# Nanobody substitutions against a bacterial PTS EIIB type-2 domain-containing protein

Target sequence: MKNILLACGSGIATSTAVNGKISKVLDDNGYKGKYKITQCKISETPNKASNYDFLISTTVIPKDLDCESVSGVCFLTGVNTKPTIDRILELMEK

Starting nanobody (VHH) sequence: EVQLVESGGGLVQPGGSLRLSCAASGFDFDLVWMSWVRQAPGKGLEWVATINTTGESTYYVDSVKGRFTISRDNAKKSLYLQMNSLRAEDTAVYYCARTGAVSLRTGKVPPDLHRGQGTLVTVSS

Modelled complex:
């Protein structure tokens, strides 16, 4: 079970859409039932980061967080998603 | 829906070569890490190799490193395994799978792995 923190700086609708895209990628890769995505505000990440396997953020990531982090901006733009997908999948396999 | 069809197996002598293929459909193949697993007679499933979305990163069980090469053709939605310098212990049914069903860290393969019918490779004199 991988616990993923998803931080967005914008409204709930944007973070829900990004969650859906990440979930589809993970499910297509055969991870259905093997992960949990928890959404939070970016300001909450310093307090929450150590409880998660990694963070995906659609905004600026605070320095010195106590977990691995990945930019998820490509899921907002729809451009150049493969490098980010590969990084997420690498973190799923750690 | 999700379909995986393996092919290319056969009978080959030790030291020989085979190229396995897997045709995939029902999911976004280009965005999925793919693996080969195998099952020797009377044994459980064993992880063999994994490839990332682009083919730039590949991973192998130690017993096949230097002999097997995993590759993919995203335009054809196809996964391949080039097997060289085959040995008797490589005799197995080979299956392709989406990687999330396999633990790369441990090499564990669940017995309920979603897979096709497999393709039999027999290495014998």
């Amino acid at each position: 079970m991988k616990n993923i923190l998803l931080a967005c700086g914008s409204g709930i609708a944007t973070s829900t859409a990004v969650n859906g895209k990440i979930s589809k990628v993970l499910d297509d890769n055969g991870y259905k039932g093997k992960y949990k995505i928890t959404q939070c505000k970016i300001s909450e990440t310093p307090n929450k980061a150590s409880n998660y396997d990694f963070l995906i953020s659609t905004t600026v990531i605070p320095k010195d967080l106590d977990c691995e982090s990945v930019s998820g901006v490509c899921f907002l733009t729809g451009v150049n998603t493969k490098p980010t997908i590969d990084r997420i999948l690498e973190l799923m396999e750690k | 829906e999700v379909q995986l069809v393996e092919s290319g197996g056969g009978l080959v002598q030790p030291g020989g070569s085979l190229r396995l293929s897997c045709a995939a459909s029902g999911f976004d193949f280009d965005l999925v890490w793919m693996s080969w697993v195998r099952q020797a007679p009377g044994k459980g499933l064993e992880w063999v190799a994994t490839i990332n979305t682009t083919g730039e990163s590949t991973y192998y069980v130690d017993s096949v490193k230097g002999r097997f090469t995993i590759s993919r053709d995203n335009a054809k939605k196809s996964l391949y395994l080039q097997m060289n310098s085959l040995r008797a212990e490589d005799t197995a049914v080979y299956y392709c799978a989406r990687t999330g069903a396999v633990s790369l860290r441990t090499g564990k393969v669940p017995p309920d792995l979603h897979r096709g019918q497999g393709t039999l490779v027999t290495v014998s004199s």

The site on this EIIB protein spans two stretches: the end of a helix at D28 and N29 with the loop that follows, and a helical face running from K82 to E93. That face carries the acidic D86, E90 and E93 beside the hydrophobic I85 and L89. In the starting binder, CDR2 meets target D86, while CDR1 and CDR3 each reach both stretches.

All structures here are computed, and every statement about binding is a prediction from a modelled interface, not a measurement. Numbering is sequential along each chain and follows no antibody scheme. Each variant is built on and compared with the reference, meaning the best design so far.

## The rim of the interface

Binder substitution D28N, in CDR1, looks like a wash for predicted binding. The aspartate only grazes target K24 and D28, and the asparagine only grazes target D28. A charge with so little involvement probably matters little, and the starting design remains the reference.

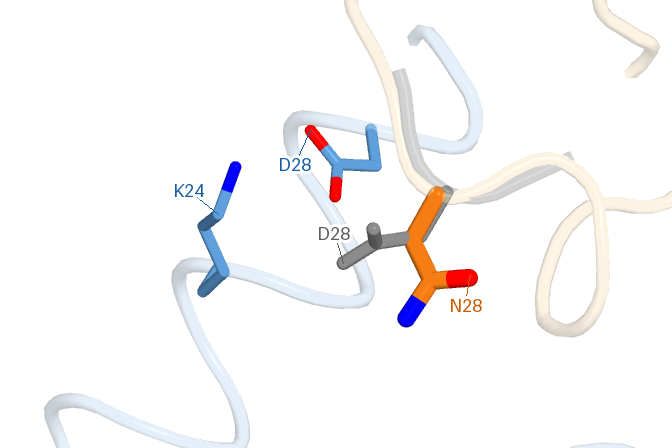
Binder D28N, with the old side chain in gray, the new one in orange, and target K24 and D28 in blue. Here and below, any dashes link polar atoms that lie close in one sampled model; some don't hold up in repeat predictions, and the text doesn't count them.

Swapping in R105S, in CDR3, is predicted to leave an about equally good binder. The arginine brushes target E93 and K94, while the serine makes no lasting contact. Despite the nearby acid, the arginine seems to contribute little. The substitution is not kept.

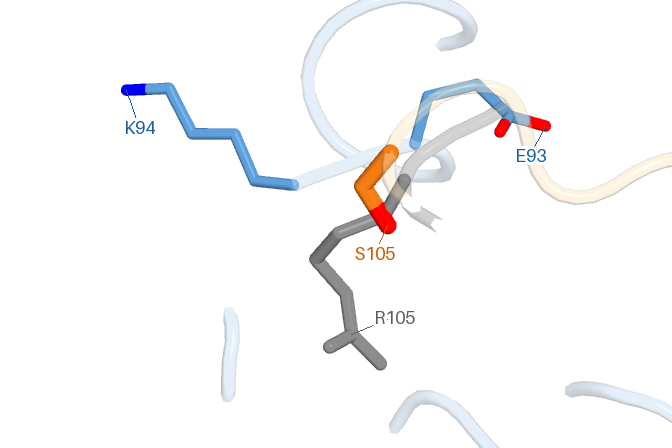
Binder R105S with target E93 and K94.

## CDR1 and CDR2 on the acidic helix

Here is what W33D does in the model: it lowers affinity sharply. Binder W33, in CDR1, hydrogen-bonds to target D86, lies against D86, L89 and E90, and bonds to target N29 through its backbone. The aspartate variant cannot be placed reliably on the target. Replacing a broad ring with a small acid plausibly removes packing and adds repulsion, and W33 stays.

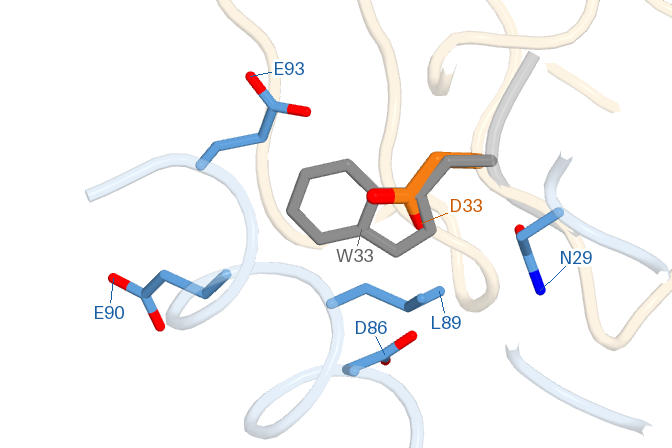
Binder W33D with target N29, D86, L89, E90 and E93.

N52H, in CDR2, is expected to weaken binding. Histidine rests against target D86 and E90 but lacks the asparagine's hydrogen bond to D86. Contact with target K82 shifts from binder L31 to T53 and T54, and CDR3 loses backbone bonds to target K34 and E93. The new contacts apparently do not repay the lost bonds, so N52 stays.

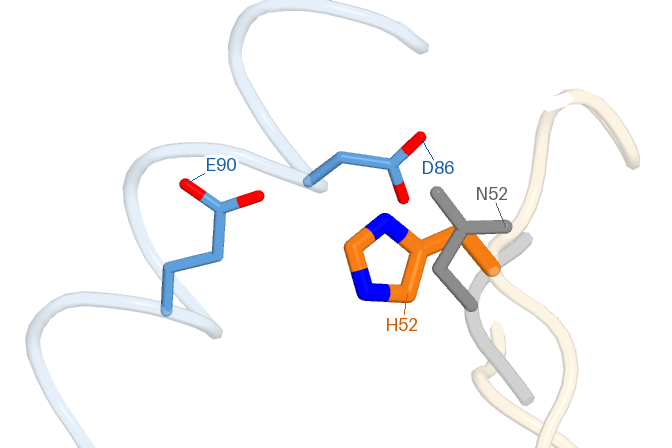
Binder N52H with target D86 and E90.

Compared with the reference, the binder carrying N52R shows little change in predicted affinity. Arginine also gives up the hydrogen bond to target D86, but it forms a salt bridge with target E90 and packs against both acids. That charge pairing may supply the compensation histidine lacks. The reference keeps N52.

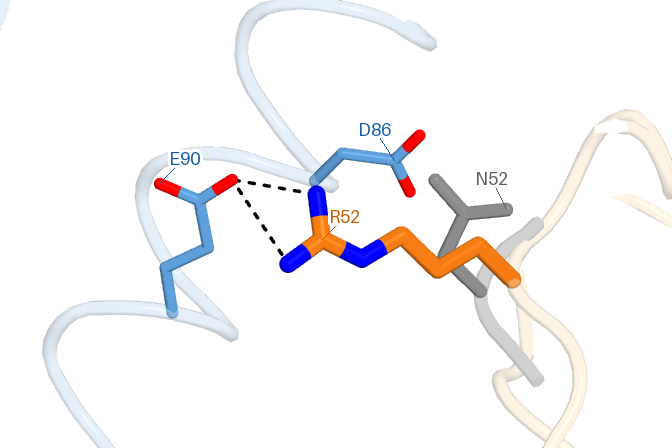
Binder N52R with target D86 and E90.

The W33I variant looks like a step backward in the model. Isoleucine retains the backbone bond to target N29 and the packing against L89, but loses contact with target D86 and E90. CDR3 contacts with target K34 and E93 also disappear. Hydrophobicity alone seems insufficient on this partly polar surface, and the substitution is dropped.

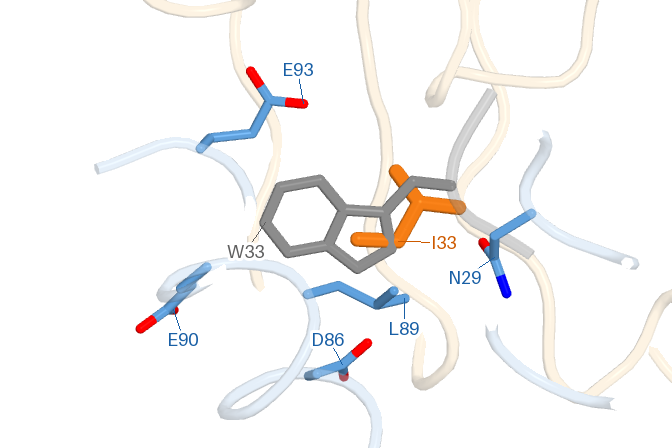
Binder W33I with target N29, D86, L89, E90 and E93.

## Around target N29 and G30

Swapping in V32P, in CDR1, is predicted to leave a far weaker binder. Valine sits against target D28 and N29, whereas the proline variant has no dependable bound arrangement. Proline restricts the backbone and may distort a segment where both neighbours, binder L31 and W33, make backbone bonds to target N29. V32 stays.

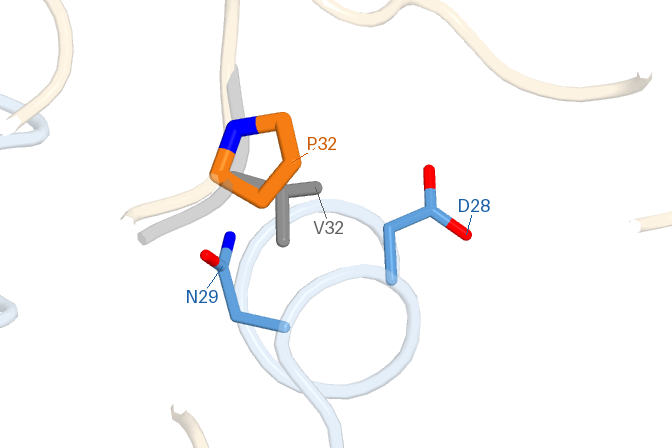
Binder V32P with target D28 and N29.

Here is what A101P does in CDR3: it raises predicted affinity. Alanine only skims target N29, G30 and K34, while proline settles against G30. Binder T54 gains contact with target K82, although binder G100 loses its bond to target K34. The ring may fit the surface left open by the target's glycine while stiffening CDR3. This variant becomes the reference.

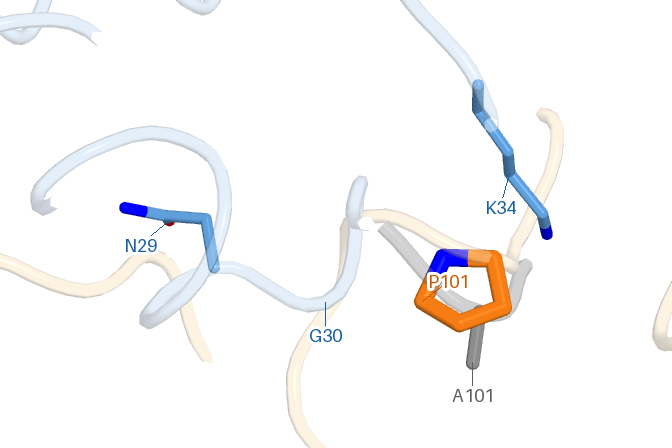
Binder A101P with target N29, G30 and K34.

## Around target D86

T53R, in CDR2, is expected to weaken binding greatly. Threonine packs against target D86 and hydrogen-bonds to it through both backbone and side chain. With arginine, the model finds no convincing complex. A positive charge might seem suited to an aspartate, but the long side chain probably cannot reproduce this close geometry. T53 stays.

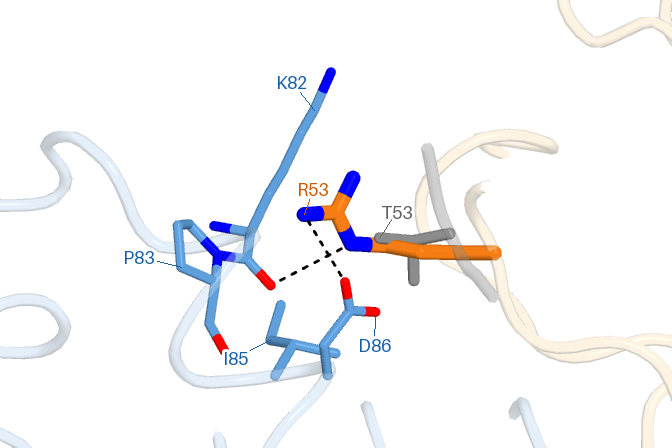
Binder T53R with target K82, P83, I85 and D86.

Relative to the reference, the binder carrying W33H shows about the same computed affinity. Histidine keeps the bonds to target N29 and D86 and the packing against L89. It packs less widely but adds a hydrogen bond to target E93, as binder L104 loses its own. A ring that can donate a hydrogen bond may be what isoleucine and aspartate lack. The reference retains W33.

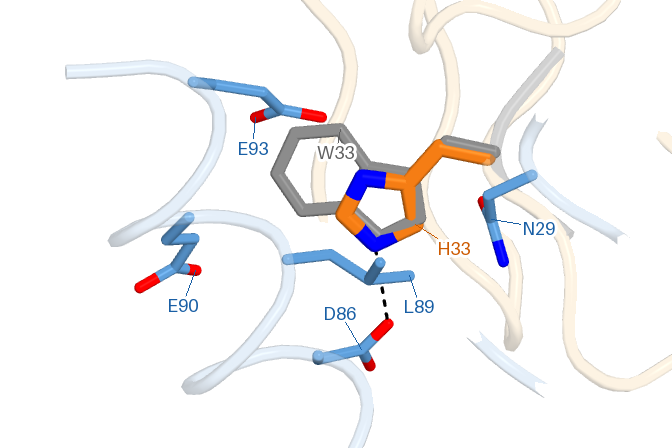
Binder W33H with target N29, D86, L89, E90 and E93.

The T53W variant looks like a large step backward for predicted binding. It removes the hydroxyl that bonds to target D86, and no trustworthy placement emerges. Tryptophan and arginine differ chemically but are both large, which suggests that this position has room only for a small residue. The reference is unchanged.

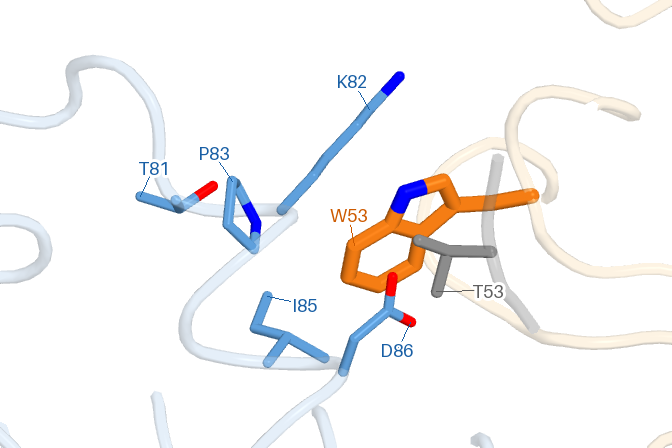
Binder T53W with target T81, K82, P83, I85 and D86.

## CDR3 and CDR1 at the target's helix end and loop

Swapping in G100A, in CDR3, is predicted to leave a much weaker binder. Glycine makes a backbone-to-backbone hydrogen bond with target N29. Alanine instead touches target Y31, and binder P101 comes away from target G30. The loop may need glycine's small size or its unusual backbone angles here, and G100 stays.

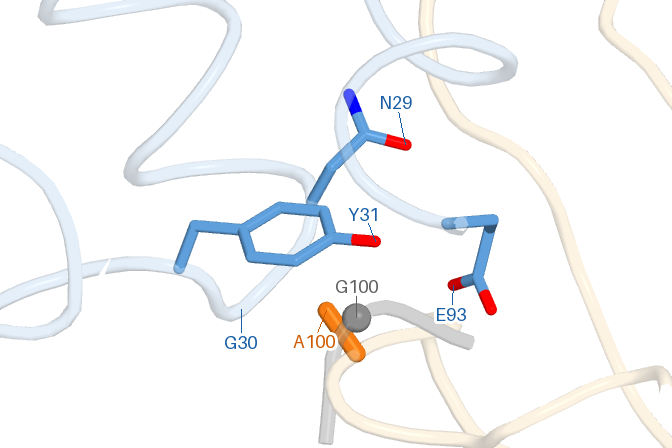
Binder G100A with target N29, G30, Y31 and E93.

Here is the modelled effect of V32Y: it lowers affinity steeply. Valine fits against target D28 and N29, but the tyrosine variant yields no reliable complex from which to read contacts. Crowding is a plausible cause. Together with the proline result, this suggests a need for a compact residue with an ordinary backbone, and valine is retained.

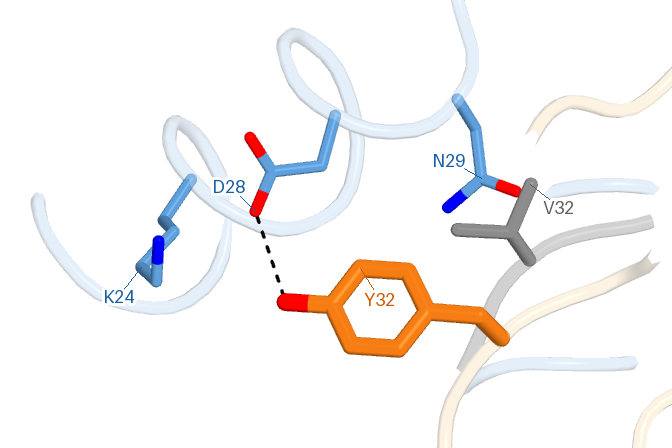
Binder V32Y with target K24, D28 and N29.

R98L, in CDR3, is expected to weaken binding. Arginine donates a hydrogen bond to the backbone of target D28, while leucine has no side-chain donor and no persistent contact. Binder G100 loses its bond to target N29, and binder P101 shifts from target G30 to Y31 and E93. R98 appears to help position the loop, and it stays.

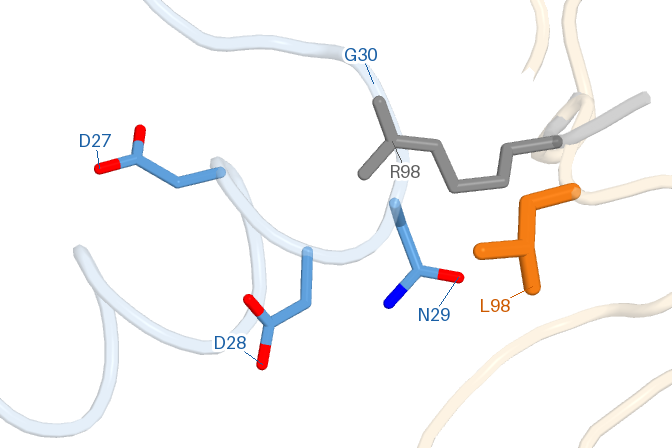
Binder R98L with target D27, D28, N29 and G30.

Against the reference, the binder carrying L31H in CDR1 shows essentially unchanged predicted affinity. Histidine keeps the backbone bond to target N29 and the contact with I85, trading packing against target K82 for a hydrogen bond to T81. CDR2 gains contacts with target K82 and P83, while CDR3 loses some with target N29, G30 and E93. These changes may cancel, and L31 is retained.

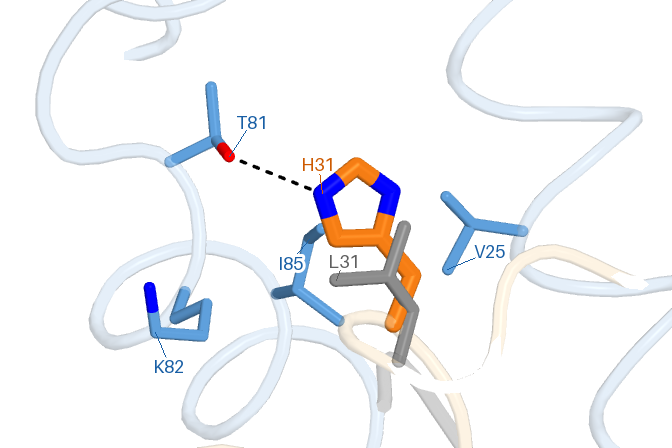
Binder L31H with target V25, T81, K82 and I85.

## CDR3 beside target E93

The T99N variant looks like an improvement in predicted binding. Threonine makes only glancing contact with target N29 and E93, whereas asparagine hydrogen-bonds to E93. Its amide reaches farther than the threonine hydroxyl, which probably brings a polar partner within range. This variant becomes the reference, carrying N99 alongside P101.

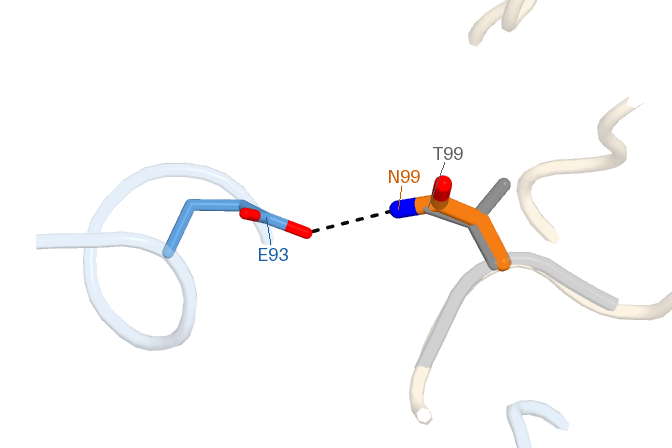
Binder T99N with target E93.

Swapping in V102G is predicted to give a stronger binder. Valine scarcely reaches target E93, but glycine bonds to it through the backbone. Binder N99 switches from target E93 to the backbone of target N29, binder R98 gains a salt bridge with target D28, and packing against target K82 passes from binder L31 to T53. Removing the side chain may let CDR3 settle differently. Binder G100 loses its bond to target N29, so that bond alone is unlikely to explain the G100A result. V102G joins the reference.

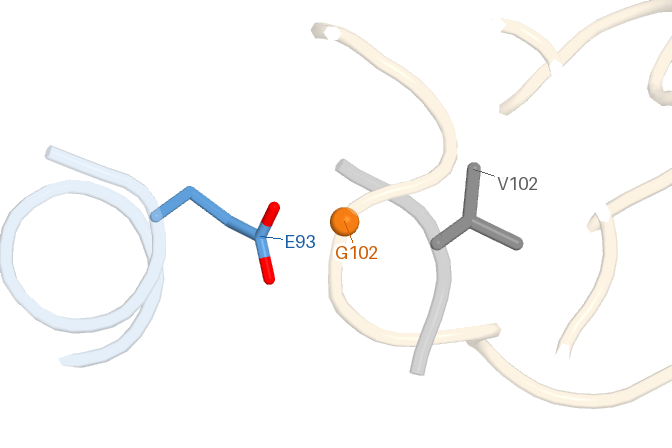
Binder V102G with target E93.

Here is what the reversion N99T does: it lowers computed affinity. In this reference, asparagine lies against target N29 and hydrogen-bonds to its backbone and to target Y31. Threonine hardly meets target N29. Binder P101 moves from target G30 to L89 and E93, and binder G102 loses its bond to target E93. Asparagine is thus favored with either valine or glycine at binder position 102, and it stays.

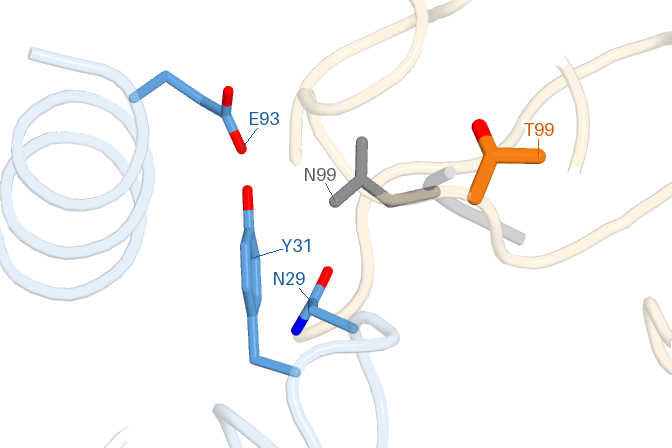
Binder N99T with target N29, Y31 and E93.

G102H is expected to weaken binding. Histidine keeps the backbone bond to target E93, so the local contact does not explain the result. Elsewhere, binder L104 gains packing against target E93, but binder V32 leaves target D28 and N29, and binder R98 loses its salt bridge. A bulky residue here, whether histidine or valine, may alter how the binder sits. G102 stays.

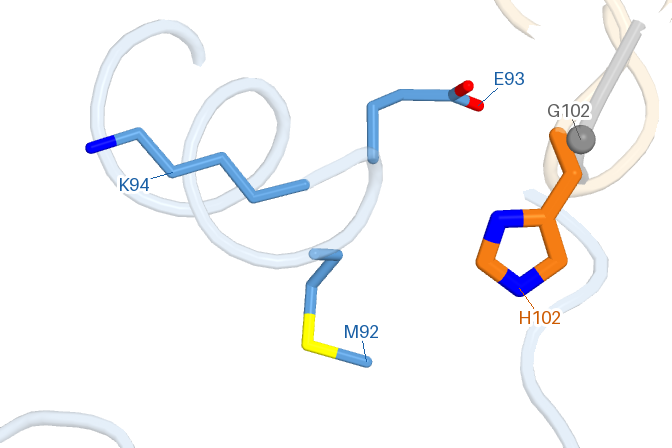
Binder G102H with target M92, E93 and K94.

## The whole interface

The best design overall carries T99N, A101P and V102G. It is predicted to bind far better than the starting nanobody, and its interface is modelled with confidence.

Final sequence: EVQLVESGGGLVQPGGSLRLSCAASGFDFDLVWMSWVRQAPGKGLEWVATINTTGESTYYVDSVKGRFTISRDNAKKSLYLQMNSLRAEDTAVYYCARNGPGSLRTGKVPPDLHRGQGTLVTVSS

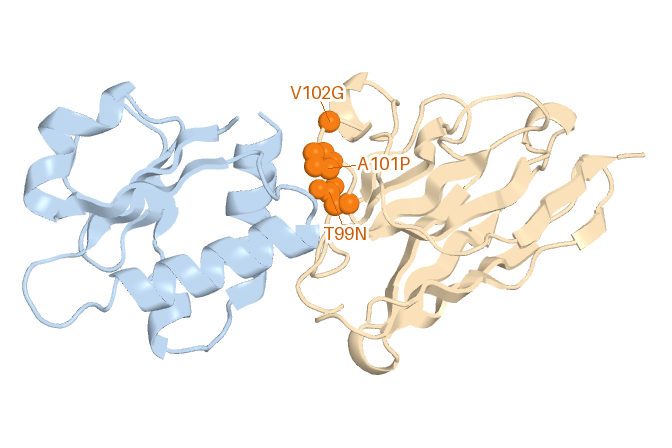
The final complex, with the target in pale blue, the binder in pale orange, and the side chains changed by T99N, A101P and V102G as orange spheres.

On the target's acidic helix, the predictions favor well-placed hydrogen-bond donors around D86, backed by packing against L89. Binder position 33 suits a ring with a donor, either tryptophan or histidine, and position 53 suits the small, polar threonine. Binder position 52 accepts asparagine, which bonds to target D86, or arginine, which pairs with target E90.

Along target D28 to Y31, they favor a close fit from the binder: compact valine at 32, arginine at 98, an asparagine amide at 99, glycine at 100 and proline at 101. Glycine at 102 adds a backbone bond to target E93 without bulk. Binder positions 28, 31 and 105 each tolerate the one alternative tried.

The binder changes to avoid, by these predictions, are an acidic or purely aliphatic residue at 33, histidine at 52, proline at 32, leucine at 98, a return to threonine at 99, and added bulk at 32, 53, 100 or 102.